The target is benzylsuccinate synthase activating enzyme, from the Terrabacteria group.

Target sequence: MDGMIFDIQRFSLDDGPGIRTTVFLKGCGMRCAWCHNPEGLTADPEIMFYPQKCVGCGKCFQLCPNGCHRMEDSSRVFDRTRCVRCGACAAQCWAGALVMTGRCVSAQEVVEEIAKDALFYENSGGGATFSGGEPLRQPDFLLEMLAGCKERGFTCAIETAGQVPWKAFEKVLPLTDLFLYDLKIVDGALHRKMTGAGNERILNNLRRLAGRAKQLIVRTPEIPGVNDTPEEKRRLVETLGSLGRKVEHVYLPYHALGNGKYDSLGMEKPEF

Starting binder sequence: MSKEELKEKLMVLLFSAAYQKKLAKKAKTQKQRDKYLYIAEVAMKIYNKLPRTEEVLELIDEIFKENEEIFKILNQ

Computed backbone of the complex, before any changes:
């Protein structure tokens, strides 16, 4: 079965125990103001454009069937409104100024790529981590990759924000060794303001998962002025205490958003 | 495992060990240094477990000869 990914990161130390390969699945149901992977927000492939890497070779002007690449008033222009996302320009851009983000791949291809580093997993307690936007938005694709990894003896971790139907969790639970569950904001009104969605489903799924997961780690990105207040920290402690078992919790360091990825996708950088 | 596959695995082990050690020398925090050194340590652990057959020794020599300039840079 095929699915959509936007990156595979080798030698990850921050996405679960040991040395891991992290697969980033495309598509997300939330629009967090602090998102560092905006290329994961949409389900479809996109062309990222980094004009500062352009060497001016002119190949993209000739390759594009819709004239998306032009010079206007001495400025280099990428007209996304004409783009059919065929990827012809990105495939020939050796300088990396044009990059196709998002590729359709089979679960088998991904598992074979993960398997290349099996010796590192065996010697570090590592394995595969599935992240991205929201990996549980592709639950059948994810399930097949989990099965392939488990067949080879790799541990499997899923990073999720939990904004999906519970059925998606039920599907993957038997094959998942670790859930890295992002609990960003406990206050429902603040969560809606900062992510575009309420958090009732996220909190309900967390409570259910706490009773079912083999291992569960709750993670909270520290977002200055948003969730670092005494009130949010208190709400977080109360929520974690309500889960019916002791659950490990970690804070993740926050880094301010750079302009690169949002600009490269033709997106307005969020303010908060 | 094929000779080509074995050579690729040896290259990954040797390059990752050298590269991660170089990153550790340049790291600004102890946390970053520890992460890089850990990856290098695991790579060396795997490398040290490999049987030293004539094929493995031949491939190691081949890798160092073919990539001499890169390894000089990494070991600075």
């Amino acid at each position: 079965m095929d699915g959509m990914i936007f990156d595979i990161q080798r030698f990850s130390l921050d996405d679960g125990p040991g040395i891991r390969t992290t697969v980033f699945l495309k598509g997300c149901g939330m629009r967090c103001a602090w998102c560092h992977n905006p290329e994961g927000l949409t389900a479809d492939p996109e062309i990222m454009f980094y004009p500062q890497k352009c060497v001016g070779c002119g190949k993209c002007f000739q390759l594009c069937p819709n004239g998306c690449h032009r010079m206007e008033d001495s400025s280099r222009v990428f007209d996304r409104t004409r783009c059919v996302r065929c990827g012809a320009c990105a495939a020939q851009c050796w300088a990396g100024a044009l990059v196709m983000t998002g590729r359709c791949v089979s679960a088998q291809e991904v598992v074979e790529e993960i398997a290349k580093d099996a010796l590192f997993y065996e010697n570090s307690g590592g394995g595969a981590t599935f992240s991205g936007g929201e990996p549980l938005r592709q639950p059948d694709f994810l399930l097949e990759m989990l099965a392939g990894c488990k067949e080879r003896g790799f541990t499997c971790a899923i990073e999720t924000a939990g904004q999906v139907p519970w059925k998606a969790f039920e599907k993957v639970l038997p094959l998942t060794d670790l859930f890295l569950y992002d609990l960003k904001i406990v206050d429902g009104a603040l969560h809606r303001k900062m992510t575009g969605a309420g958090n009732e489903r996220i909190l309900n799924n967390l409570r259910r998962l706490a009773g079912r997961a083999k291992q569960l780690i709750v993670r909270t990105p520290e977002i200055p002025g948003v969730n670092d207040t005494p009130e949010e920290k208190r709400r977080l402690v109360e929520t974690l205490g309500s889960l019916g078992r002791k659950v490990e919790h970690v804070y993740l360091p926050y880094h301010a958003l750079g302009n690169g990825k949002y600009d490269s996708l033709g997106m307005e950088k969020p303010e908060f | 495992m094929s000779k080509e596959e074995l050579k690729e695995k040896l290259m990954v082990l040797l390059f990752s060990a050298a590269y991660q050690k170089k990153l550790a020398k340049k790291a600004k925090t102890q946390k970053q240094r520890d992460k890089y050194l850990y990856i290098a340590e695991v790579a060396m652990k795997i490398y040290n477990k490999l049987p030293r057959t004539e094929e493995v020794l031949e491939l190691i020599d081949e890798i160092f000869k073919e990539n001499e300039e890169i390894f000089k840079i990494l070991n600075q």

All structures and changes in binding described here come from computation, not from measurement.

## Variant 1: V12H

V12H, in the binder's first helix, is predicted to boost binding. The original valine only packs against target F120. Histidine keeps that contact and adds hydrogen bonds to target R10 and D117. Its ring can both lie against an aromatic side chain and offer nitrogens to polar neighbors, which probably explains the gain. This variant becomes the working design.

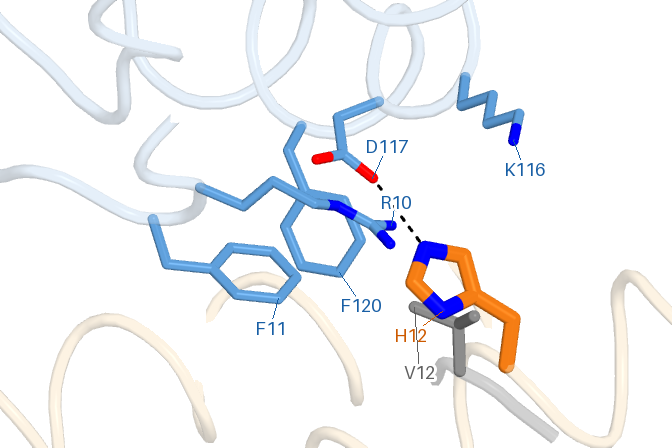
V12H beside target R10, D117 and F120, with the old side chain in gray, the new one in orange and target residues in blue. In every panel, a dashed line is a polar contact in that particular model; the text goes by what most predictions agree on, which may be fewer bonds.

## Variant 2: H12Q/I39L

With H12Q/I39L, computed binding goes down sharply. No reliable binding pose emerges, so the new contacts are unknown. Glutamine can form hydrogen bonds but lacks the ring that H12 sets against target F120. In the binder's second helix, I39 packs against target F11, L13 and I19, and leucine branches differently in that space. Either substitution could be responsible, and neither is kept.

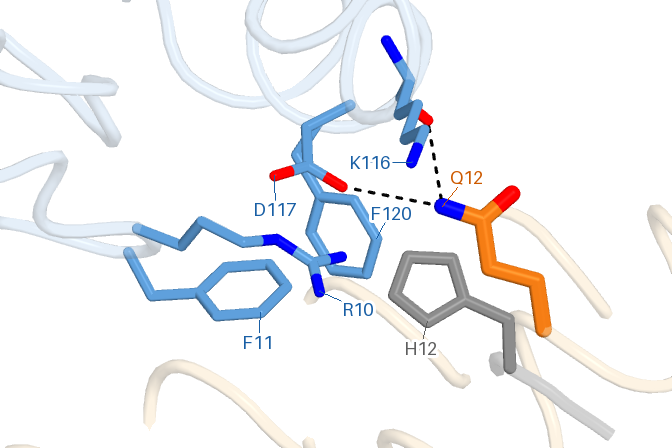
H12Q, with target R10, F11, K116, D117 and F120.

## Variant 3: I46M

I46M, in the second helix, scores far below the working design. Methionine touches the same target residues as isoleucine: L119, F120 and N123. The losses appear elsewhere, as binder H12 gives up its hydrogen bond to target R10, binder L13 leaves target F120, and binder V42 leaves target N123. The longer, more flexible side chain may shift how the helices sit on the target. I46 stays.

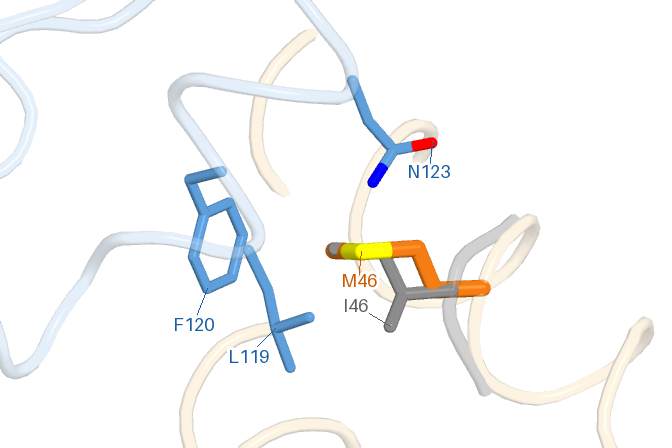
I46M, with target L119, F120 and N123.

## Variant 4: L13A/Y38W/V42A

L13A/Y38W/V42A is predicted to diminish binding greatly, and the model cannot place the binder with confidence. In the working design, binder L13 rests on target F120, Y38 on target L13 and I19, and V42 on target I19, F120 and N123. The alanines remove hydrophobic surface while tryptophan adds bulk. Gaps or crowding could follow, but the effects cannot be separated. The variant is discarded.

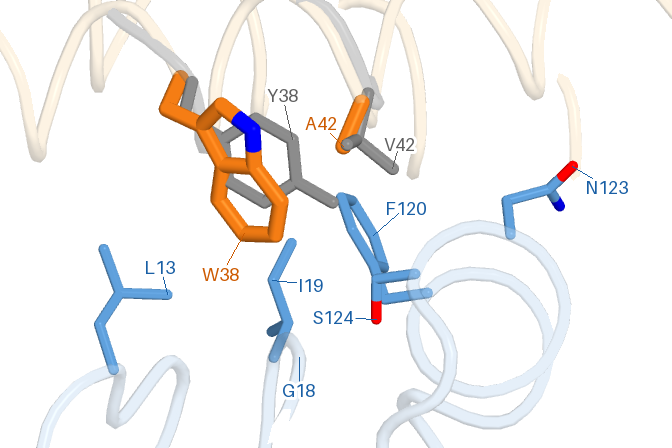
Y38W and V42A, with target L13, I19, F120, N123 and S124.

## Variant 5: K49A

K49A leaves computed binding about level. The lysine, near the end of the second helix, forms a hydrogen bond with target N123, whereas alanine makes no lasting contact. Binder I46 also loses its packing on target F120. The hydrogen bond seems to contribute little, perhaps because water serves a flexible lysine about as well. With nothing gained, the working design keeps K49.

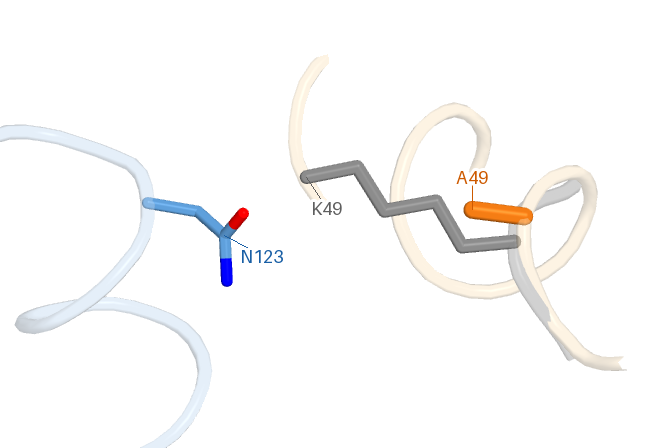
K49A, with target N123.

## Variant 6: K35L/K49T

Computed binding drops steeply with K35L/K49T. Binder K35, in the second helix, packs against target L13 and forms a salt bridge with target D14. Leucine preserves only the packing, and T49 has no stable contact. Binder Y38 also loses target L13, and I46 loses target F120.

Since removing the lysine at position 49 made little difference in variant 5, the missing salt bridge is the likelier cause, although threonine is not tested alone. Both lysines stay.

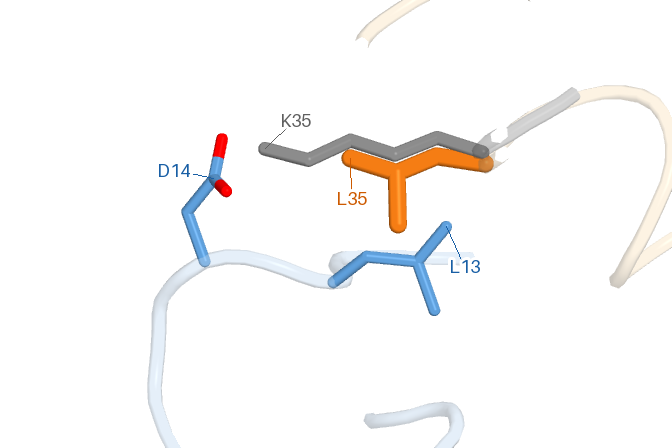
K35L, with target L13 and D14.

## Variant 7: K35Y/I39A

K35Y/I39A scores well below the working design and yields no trustworthy pose. Tyrosine cannot supply the positive charge that pairs with target D14. Alanine is probably too short to fill the space I39 occupies among target F11, L13 and I19. Both substitutions may weaken the hold on this target loop, and the pair is dropped.

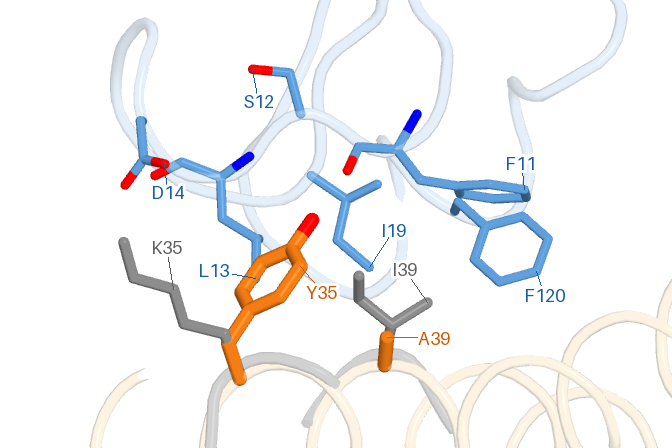
K35Y and I39A laid onto the earlier design's pose, with target F11, L13, D14, I19 and F120.

## Variant 8: H12F/Q20G/V42A

H12F/Q20G/V42A is predicted to diminish binding severely. The pose is again uncertain, so only the chemistry offers clues. Phenylalanine retains a ring but cannot make histidine's hydrogen bonds to target R10 and D117. Binder Q20 only grazes target F11, but glycine there could loosen the first helix. V42A trims a side chain that packs on target I19, F120 and N123. None is carried forward.

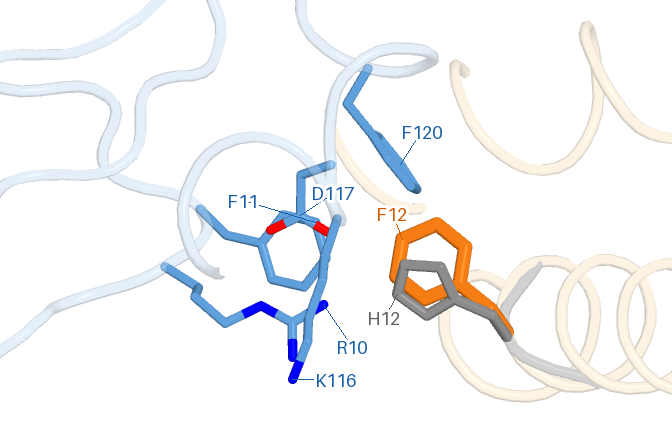
H12F laid onto the earlier design's pose, with target R10, F11, K116, D117 and F120.

## Variant 9: L50F

With L50F, computed binding goes up. Position 50 lies in the binder loop after the second helix, and neither leucine nor phenylalanine makes steady contact with the target. The contacts therefore do not explain the gain, though the larger ring might improve packing within the binder. F50 joins H12 in the working design.

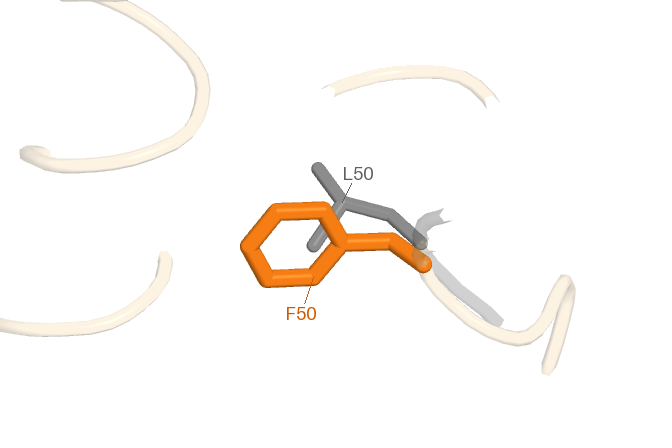
L50F, with no target residue close enough to be drawn.

## Variant 10: S16M/Y38L

S16M/Y38L falls far below the working design in computed binding. Binder S16, in the first helix, lightly brushes target F11 and F120, while methionine packs on F11. At position 38, leucine keeps the tyrosine's contact with target L13 but misses I19. Binder H12 also loses its hydrogen bonds to target R10 and D117 and its packing on F120.

A long side chain one helical turn from H12 may push it away, though the smaller residue at 38 could also alter the fit. Neither substitution is retained.

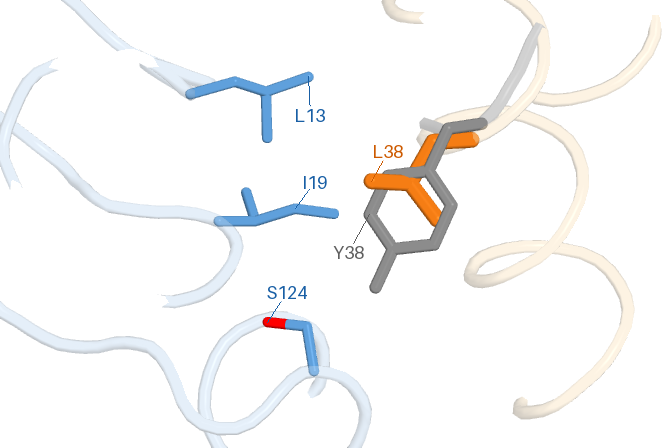
Y38L, with target L13, I19 and S124.

## Variant 11: L13P/Y19N/Q20Y

L13P/Y19N/Q20Y, all in the first helix, scores above the working design. Y20 packs against target F11, which glutamine hardly reached. P13 has only a faint contact with target F120, where leucine packed, and position 19 has no steady contact before or after. Elsewhere, binder S16 settles onto target F120 and V42 onto target S124, while H12 loses its hydrogen bond to target R10.

Aromatic packing on F11 is a plausible source of the gain. Proline, which usually strains a helix, might also adjust the helix's position. No variant separates these effects, and all three substitutions enter the working design.

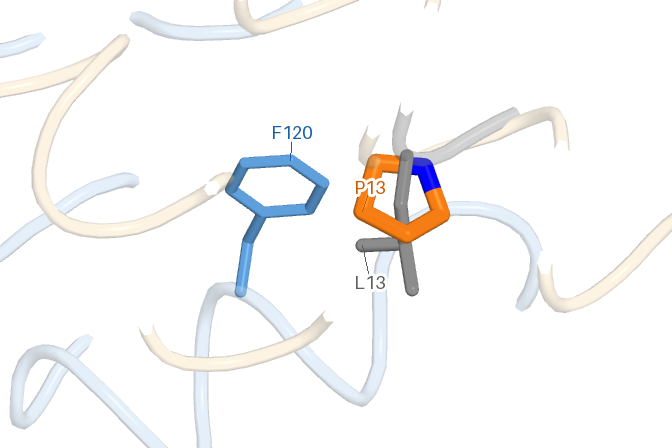
L13P, with target F120.

## Variant 12: P13R/V42I

P13R/V42I is predicted to diminish binding by a wide margin. Arginine exchanges proline's faint contact with target F120 for an equally faint one with L119. Isoleucine covers the same target residues as valine: I19, F120, N123 and S124. Meanwhile, binder H12 loses target D117 and F120, and S16 loses F120. Extra bulk at either position may lift the first helix from the target. P13 and V42 remain.

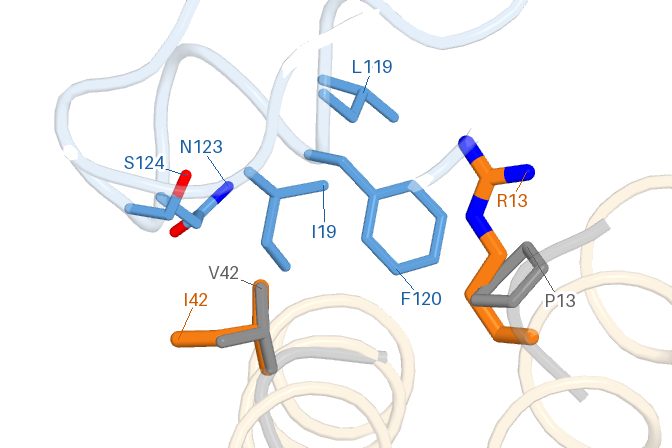
V42I and P13R, with target I19, L119, F120, N123 and S124.

## Variant 13: Y20F/K35E/I46F

For Y20F/K35E/I46F, computed binding goes down a long way. F20 still packs on target F11. E35 still touches target L13, but replaces the salt bridge with a negative charge close to target D14. F46 keeps target L119 while losing F120 and N123. Binder H12 trades target D117 and F120 for L119, and I39 picks up F120.

Charge repulsion and a poorly fitting ring at position 46 are both reasonable suspects. The working design is unchanged.

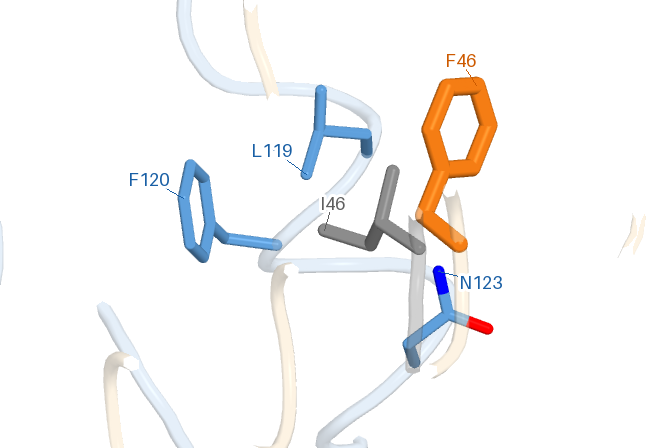
I46F, with target L119, F120 and N123.

## Variant 14: I46M

I46M, now made in the updated working design, again scores far below it. Methionine still packs on target L119, F120 and N123, but binder H12 loses its hydrogen bond to target D117. As in variant 3, a substitution in the second helix disturbs a contact in the first. This suggests that isoleucine's compact shape helps seat the whole binder, and I46 is kept.

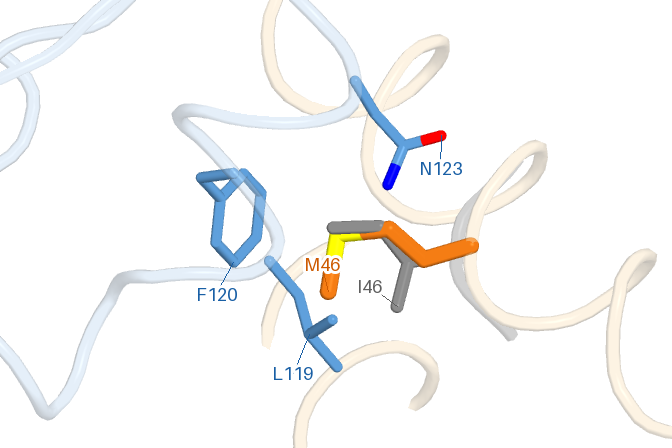
I46M, with target L119, F120 and N123.

## Variant 15: Y38H/I46W

Y38H/I46W brings a large fall in computed binding, with no dependable pose. Histidine is smaller and more polar than the tyrosine lying against target L13 and I19. Tryptophan is much bulkier than the isoleucine against target L119, F120 and N123. Crowding would fit the earlier results at position 46, but Y38H may contribute too. Both are set aside.

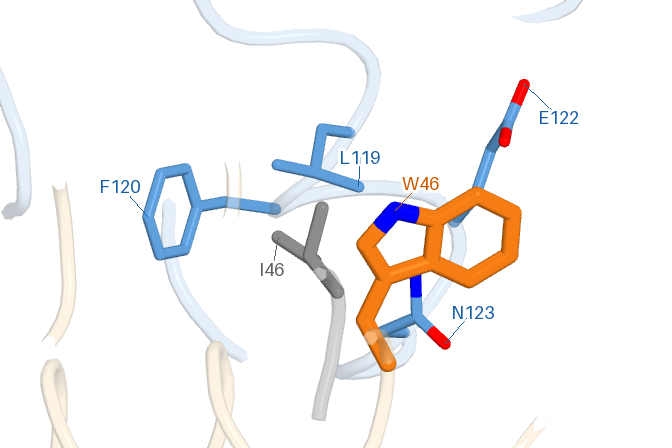
I46W, with target L119, F120, E122 and N123.

## Variant 16: K9L/S16A

K9L/S16A, in the first helix, is predicted to boost binding. K9 has no stable target contact, and leucine just reaches target L119. A16 packs on target F120 as serine did, while binder V42 loses its contact with F120.

These small shifts do not clearly explain the gain. Alanine favors helices more than serine and may better suit an aromatic neighbor, but its effect cannot be separated from that of L9. Both pass into the working design.

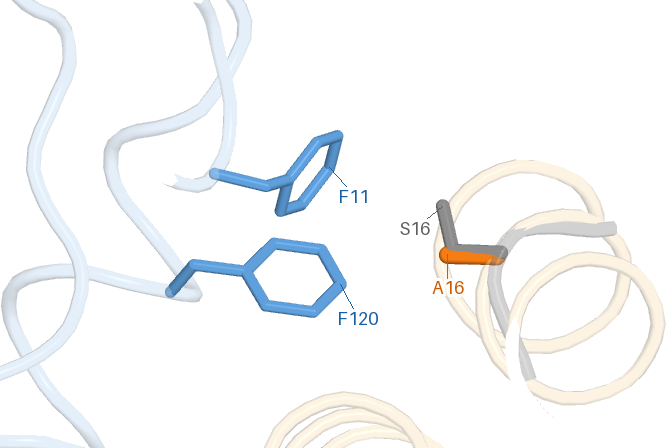
S16A, with target F11 and F120.

## Variant 17: K35Q/I39L/K45E

K35Q/I39L/K45E, in the second helix, scores far below the working design, and its placement on the target is uncertain. Glutamine removes the charge facing target D14, and leucine reshapes the side chain that meets target F11, L13 and I19. K45E reverses a charge at a position that only skims target N123. Any of these could contribute, and none is adopted.

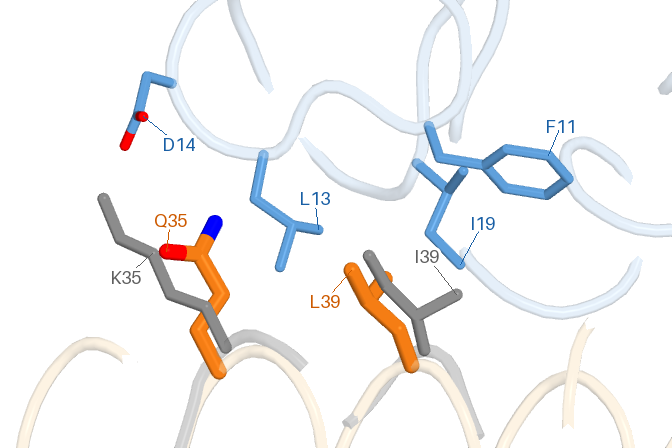
I39L and K35Q laid onto the earlier design's pose, with target F11, L13, D14 and I19.

## The resulting design

The best design overall is variant 16, carrying K9L/V12H/L13P/S16A/Y19N/Q20Y/L50F. It scores far above the starting binder, and its interface is predicted with confidence.

Final binder sequence: MSKEELKELLMHPLFAAANYKKLAKKAKTQKQRDKYLYIAEVAMKIYNKFPRTEEVLELIDEIFKENEEIFKILNQ

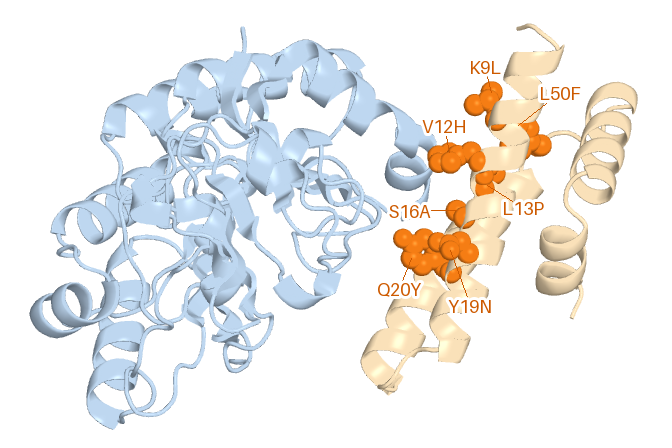
The final complex, with the target in pale blue, the binder in pale orange and the side chains that differ from the start as orange spheres.

## What this target wants

On the binder's first helix, the predictions favor histidine at position 12, packing against target F120 and, in the final model, hydrogen bonding to both R10 and D117. They also favor a small residue at 16 against target F120 and an aromatic one at 20 against target F11, although these gains come only in combination with other substitutions.

On the second helix, they favor the starting residues. K35 supplies a positive charge for target D14. Y38 and I39 cover target L13 and I19, with I39 also reaching F11. V42 sits against target I19, N123 and S124, A43 against F120, and I46 against L119, F120 and N123. The hydrogen bond from binder K49 appears dispensable, while F50 helps without a steady target contact.

The clearest thing to avoid is a longer or bulkier residue at position 46. Every variant that removes the positive charge at 35 or replaces H12, Y38, I39 or V42 also scores much lower, though each carries other substitutions. Even a replacement that keeps its own contacts can lower predicted binding, apparently by unsettling H12.